Reshaping a minibinder against a fish C-type lectin domain

Our starting design was a 67-residue minibinder with two helices joined by a loop, set against a C-type lectin domain-containing protein from Percomorphaceae.

Target sequence: MTSVFPFALLLCLSSGLLTAYGAPCCPPGWTQFGSRCFAFYIQAKTWSDAELFCQSAGGNLASIHSDKEHGFIKNYIFQMTGAQTTAWIGGTDAVKVFTWFWSDGSKFDYASWNAGEPNNAGGNEFCLTMNWGGANWNDLACAEQVSFVCSMNLCV

Starting binder: NERIRQIEQQITQVQQAHEALNQRIGELKRAGLMTAAARAEFRRKEQELLMQFLELKRQLAEAQAAQ

Modelled complex:
Amino acid sequence: MTSVFPFALLLCLSSGLLTAYGAPCCPPGWTQFGSRCFAFYIQAKTWSDAELFCQSAGGNLASIHSDKEHGFIKNYIFQMTGAQTTAWIGGTDAVKVFTWFWSDGSKFDYASWNAGEPNNAGGNEFCLTMNWGGANWNDLACAEQVSFVCSMNLCV
Amino acid sequence: NERIRQIEQQITQVQQAHEALNQRIGELKRAGLMTAAARAEFRRKEQELLMQFLELKRQLAEAQAAQ
């Protein structure tokens, strides 16, 4: 019996036109915004399991670097779920409280915290959600199971 | 046509219910009342709304294709 390749990987390879036009493509099921690809996954996972899942798909939990990226992702989640559904993104301050890093290693140069956040409630909130309370960013316990957004750079 | 409008109305109702759930979760957090049990209950309610939304979207696509 034949093994089945991930459909997303095969379509990226079959698009062949990447070299002719110099334009990279996102894998099937991922949506392009600017030079990046994003995918929302409804299946709830802990932050660490979500990061490992995004890595297995070729990315990381999403980093966000502008109001435009943030607005795009909020709209994308709304189209997928009909609501501003809470989602993990790639921020964590587990190494030093209130010092935030993106799991993809990019500069933490943008934030959109809800009022009063991050607050490290209960001394146990080290992971970043977007759309908390239908609004913006909140720190949450990393063991909570939450839907999530992955991102990657366009392949070159 | 009438079935499509009815499904669209039901989608709007589910969206409004999810917005209200989001507002309540935010209120409980700000008031310091978000227990582990309250988070689990709100996650369960959110999953119910998500399942309703996805099913209504499936029904809408079927109704549009049958037109």

Helix 1 lay along the target's loops, with Q15 on target G82, H18 on A83 and I25 on W132. Binder N22 hydrogen-bonded to the backbone of target Q84, and binder K29 formed salt bridges with E117 and E125. From helix 2, R39 paired with target E144, R43 rested on Q145, and L50 and F53 met T81.

A script chose the swaps, making each mutant from the best design so far. Every structure and change in binding came from computation, with nothing measured at the bench.

Mutant 1. We began with Q64->E, near the end of binder helix 2, where the glutamine had no lasting contact with the target. Under this swap, predicted binding was essentially unaffected. The glutamate found no partner either, so its charge probably lay too far away to matter. We kept the starting design.

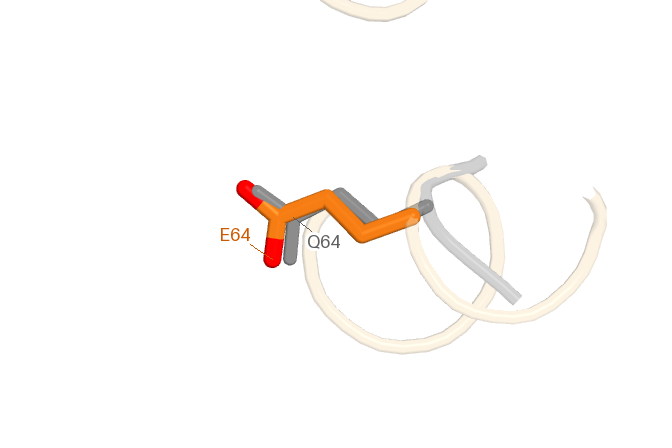
Q64->E has no target residue close enough to draw; in these close-ups, old side chains are gray, new ones orange and target residues blue. In every panel, a dashed line is a polar contact in that particular model; the discussion ignores those that don't recur across predictions.

Mutant 2. E46->T changed a helix 2 glutamate that only grazed target T85 and T86. Computed affinity following this swap turned out far lower, and it was dropped. The binder no longer had a reliable placement. Such light contacts hardly explained the loss, though threonine is shorter, uncharged and less comfortable in a helix.

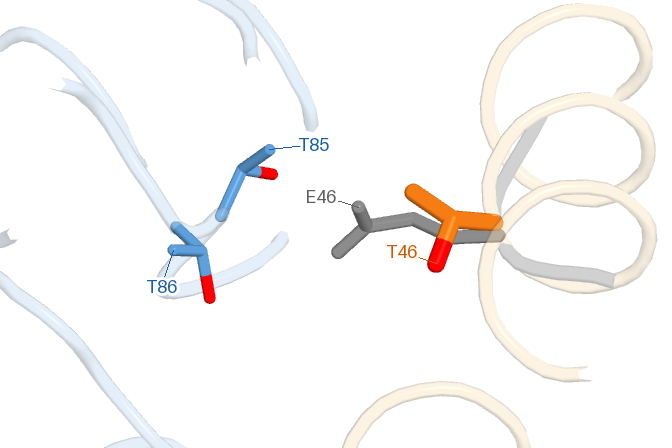
E46->T is overlaid on the earlier pose, beside target T85 and T86.

Mutant 3. R39->Y/L50->Q altered both the binder arginine paired with target E144 and the leucine resting on target I42 and T81. This mutant was predicted to bind more loosely, and we set it aside. Y39 lay against W132 and E144 without the salt bridge, while Q50 kept I42 but lost T81. Giving up a charge pair or making a greasy contact polar could each have been responsible.

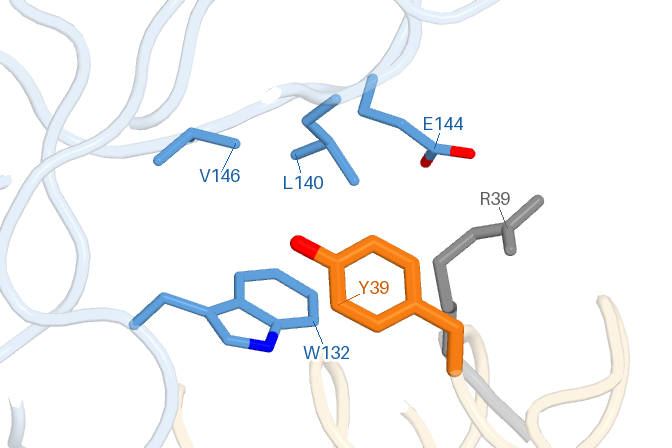
R39->Y is shown with target W132, L140, E144 and V146.

Mutant 4. F53->S replaced the helix 2 ring that sat on target T81 and G82. Under this swap, modelled binding was far worse, so F53 stayed. No trustworthy pose emerged. Glycine leaves the backbone exposed for a large side chain to cover, and a small, polar serine probably could not do that job.

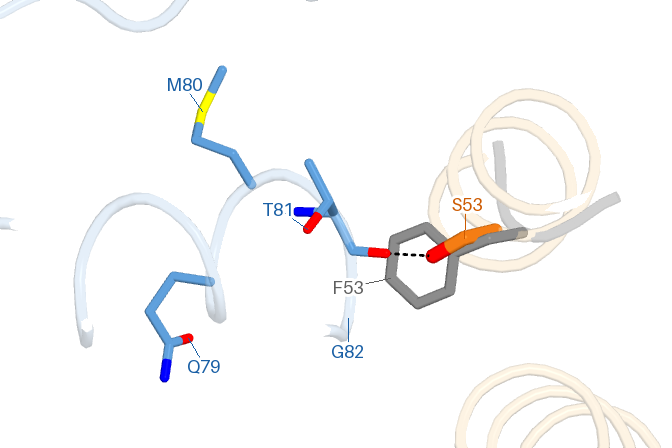
F53->S is shown with target Q79, M80, T81 and G82.

Mutant 5. E19->K reversed a charge on binder helix 1, where the glutamate made no regular target contact. Predicted affinity came out about the same, and the swap was not retained. Binder K29 picked up packing against target N138, but K19 itself engaged nothing, apparently lacking a partner in this pose.

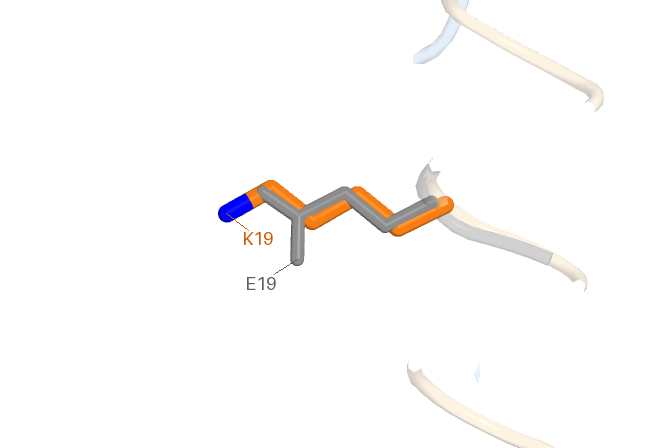
E19->K is shown with no target residue near enough to draw.

Mutant 6. F53->A returned to the binder phenylalanine over target T81 and G82. In the prediction, this mutant bound far more loosely, and it was discarded. Again the pose was uncertain. Alanine is nonpolar and suits helices, so serine's polarity alone was an unlikely explanation for mutant 4. Lost bulk fitted both results.

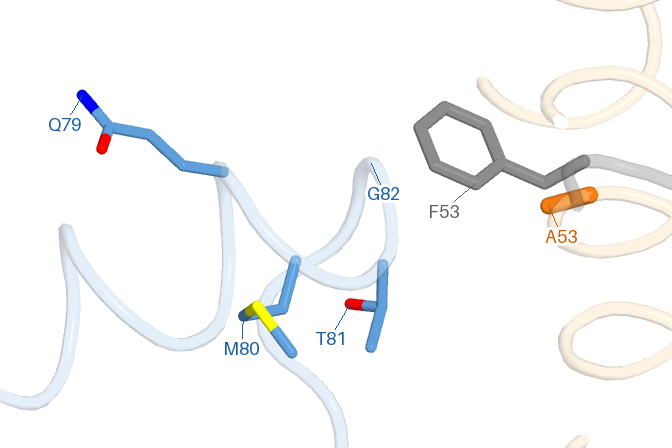
F53->A is shown beside target Q79 through G82.

Mutant 7. Q15->L/F53->H changed the helix 1 glutamine on target G82 along with the ring on T81 and G82. Under the pair, computed binding was far worse, leaving the starting design in place. There was no dependable pose to inspect. Histidine may have been too polar a ring for this patch, but L15 could also have done the damage.

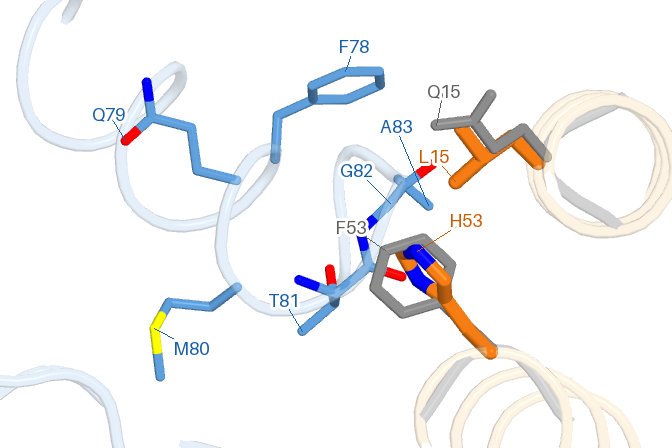
Q15->L/F53->H is overlaid on the earlier pose, with target F78 through A83.

Mutant 8. F42->Y/F53->L combined two helix 2 swaps. F42 had no persistent target contact, while F53 covered target T81 and G82. Predicted affinity following these swaps turned out higher, and this became the best design so far. The pose shifted. Y42 packed against target W132 and G133 and hydrogen-bonded to T86 and the G133 backbone, while L53 held on to T81. Binder Q15 gained packing and a backbone hydrogen bond at T81, H18 reached T85, and L50 left T81. Plausibly the new hydroxyl anchored the ring while leucine supplied enough nonpolar bulk, but neither swap was tried alone.

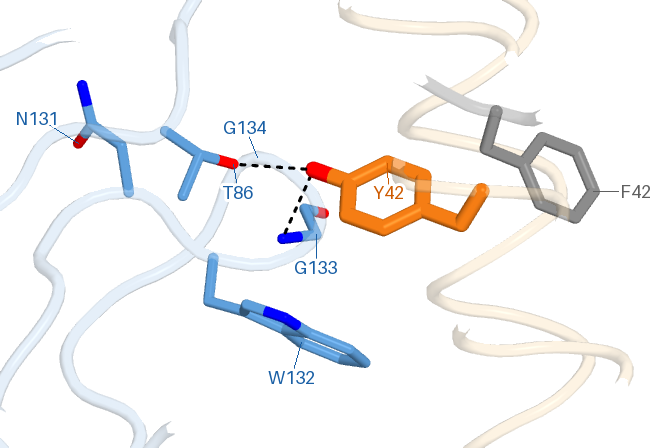
F42->Y is shown with target T86, N131, W132, G133 and G134.

Mutant 9. With Y42 and L53 carried forward, R24->K exchanged a helix 1 arginine that stayed clear of the target. The mutant was expected to bind much like the best design so far, and was not adopted. Lysine preserved the charge and likewise stayed clear, which probably left the interface undisturbed.

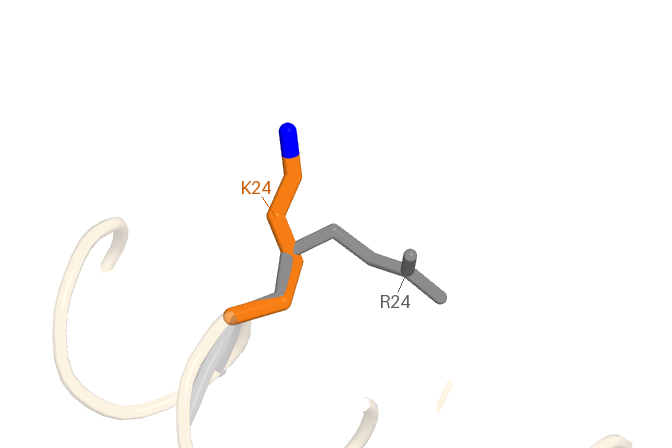
R24->K appears without target residues, none being close enough.

Mutant 10. Q47->D/L53->A replaced a binder glutamine hydrogen-bonded to the backbone of target Q145, and the leucine on target T81. Under these swaps, predicted binding was far worse, and both were dropped. The complex could not be placed with confidence. The result echoed the earlier alanine at 53, but a short, negative aspartate near target E144 might also have hurt.

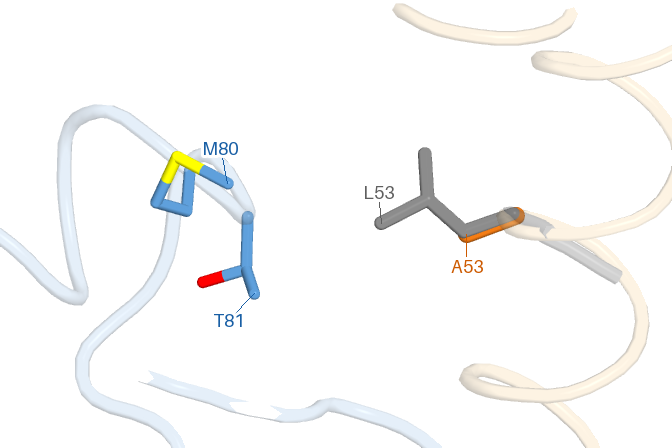
L53->A is overlaid on the earlier pose, with target M80 and T81.

Mutant 11. A31->R put a long, charged side chain late in helix 1, where alanine had no settled target contact. Modelled affinity was roughly unchanged, and we kept A31. The arginine made no lasting contact either, presumably finding room in the solvent.

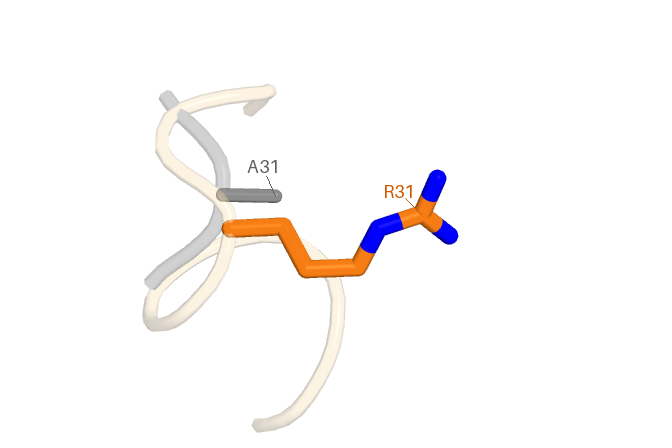
A31->R is shown with no target residue in drawing range.

Mutant 12. M34->W changed the methionine in the binder's loop that leaned on target W132. This mutant was predicted to bind far more loosely, and was rejected. It yielded no convincing pose. A broad, rigid tryptophan may have crowded a space that flexible methionine could fit, either against the target or within the binder's own turn.

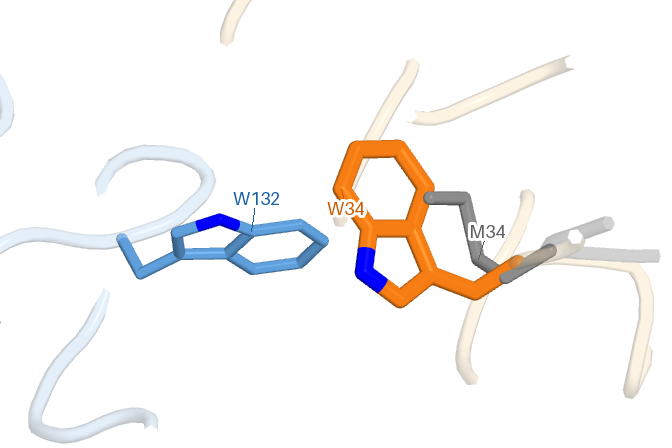
M34->W is overlaid on the earlier pose, next to target W132.

Mutant 13. E19->K came up again, now in the shifted pose, where the binder glutamate brushed target F78, G82 and A83. Under this swap, computed binding was better, giving a new best design so far. K19 lay against F78, and lysine's long hydrocarbon stem probably suited that ring better than a carboxylate did. A swap that had been neutral in mutant 5 seemed to help once the pose brought a partner within reach.

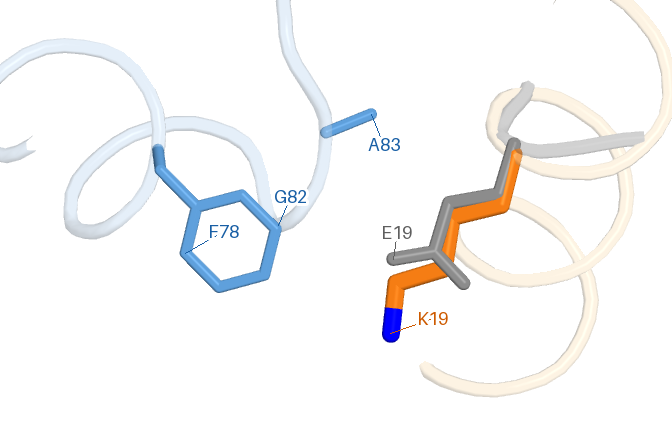
E19->K is shown with target F78, G82 and A83.

Mutant 14. With K19 in place, M34->L revisited the loop methionine on target W132. Predicted affinity following the swap turned out higher, and we carried it forward. L34 only skimmed W132, so its own contact did not explain the gain. Elsewhere, binder K29 and Q47 gained hydrogen bonds to the backbones of target A115 and Q145 respectively, and binder K57 met I42. A compact leucine may have let the helices settle where tryptophan had been too bulky.

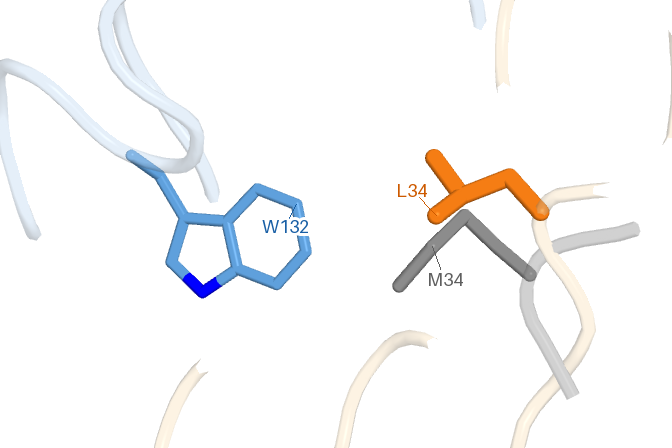
M34->L is shown beside target W132.

Mutant 15. N22->Q lengthened the helix 1 asparagine that hydrogen-bonded to the backbone of target Q84 and touched G134. The modelled mutant bound far more loosely, so N22 stayed. Q22 kept both contacts and added G133, while binder K29 and R39 gained salt bridges to target E117 and E125, and R43 packed on E144. However, binder Q15, K19 and I25 lost their packing on T81, F78 and G133 respectively. One extra methylene may have pried helix 1 away, at a cost the new charge pairs could not repay.

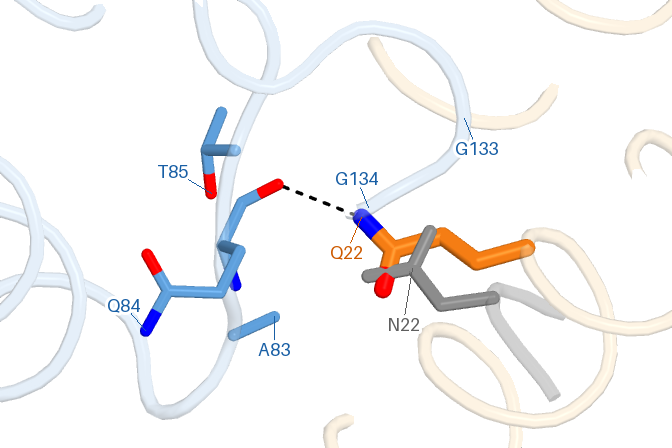
N22->Q is shown with target A83, Q84, T85, G133 and G134.

Mutant 16. R24->K/Q47->H changed the binder arginine that stood apart from the target and the glutamine bonded to the backbone of target Q145. Under this pair, predicted binding was about the same, and neither swap was kept. K24 remained uninvolved, and H47 made only glancing contact with target A44 and Q145. The lost hydrogen bond was apparently dispensable.

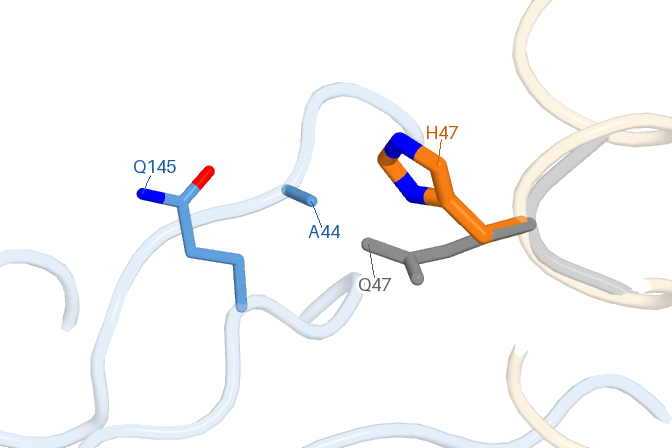
Q47->H is shown with target A44 and Q145.

The best design overall was mutant 14, carrying E19->K/M34->L/F42->Y/F53->L. It was predicted to bind far better than the start, with a confidently modelled interface.

Final binder: NERIRQIEQQITQVQQAHKALNQRIGELKRAGLLTAAARAEYRRKEQELLMQLLELKRQLAEAQAAQ

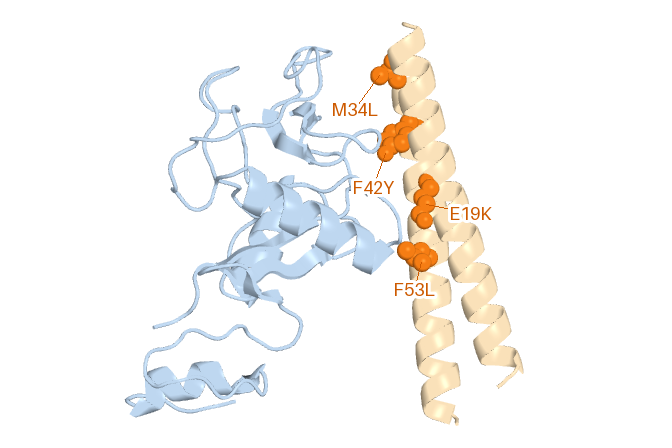
The final complex shows the target in pale blue, the binder in pale orange and the side chains that differ from the start as orange spheres.

So what did this target want? The predictions favored a binder fitted closely to its loops. On helix 1, that meant a short asparagine at 22 for the backbone of target Q84, flanked by Q15, H18 and I25, and a lysine at 19 once target F78 was in reach. In the binder's loop, they favored a modest hydrophobic residue at 34, with leucine ahead of methionine.

On helix 2, the favored combination was tyrosine at 42, offering a ring to target W132 and G133 and a hydroxyl to T86, with leucine at 53 on T81. Binder E46 ended up hydrogen-bonded to T86, L50 and L54 covered target I42, and R39 and R43 paired with target E117 and E144, although those last four were never tested singly.

The predictions argued against small residues at binder position 53, threonine at 46, tryptophan at 34 and even slight lengthening at 22. The paired swaps R39->Y/L50->Q, Q15->L/F53->H and Q47->D/L53->A were also disfavored. The swaps tried at 24, 31 and 64, away from the target, made little predicted difference.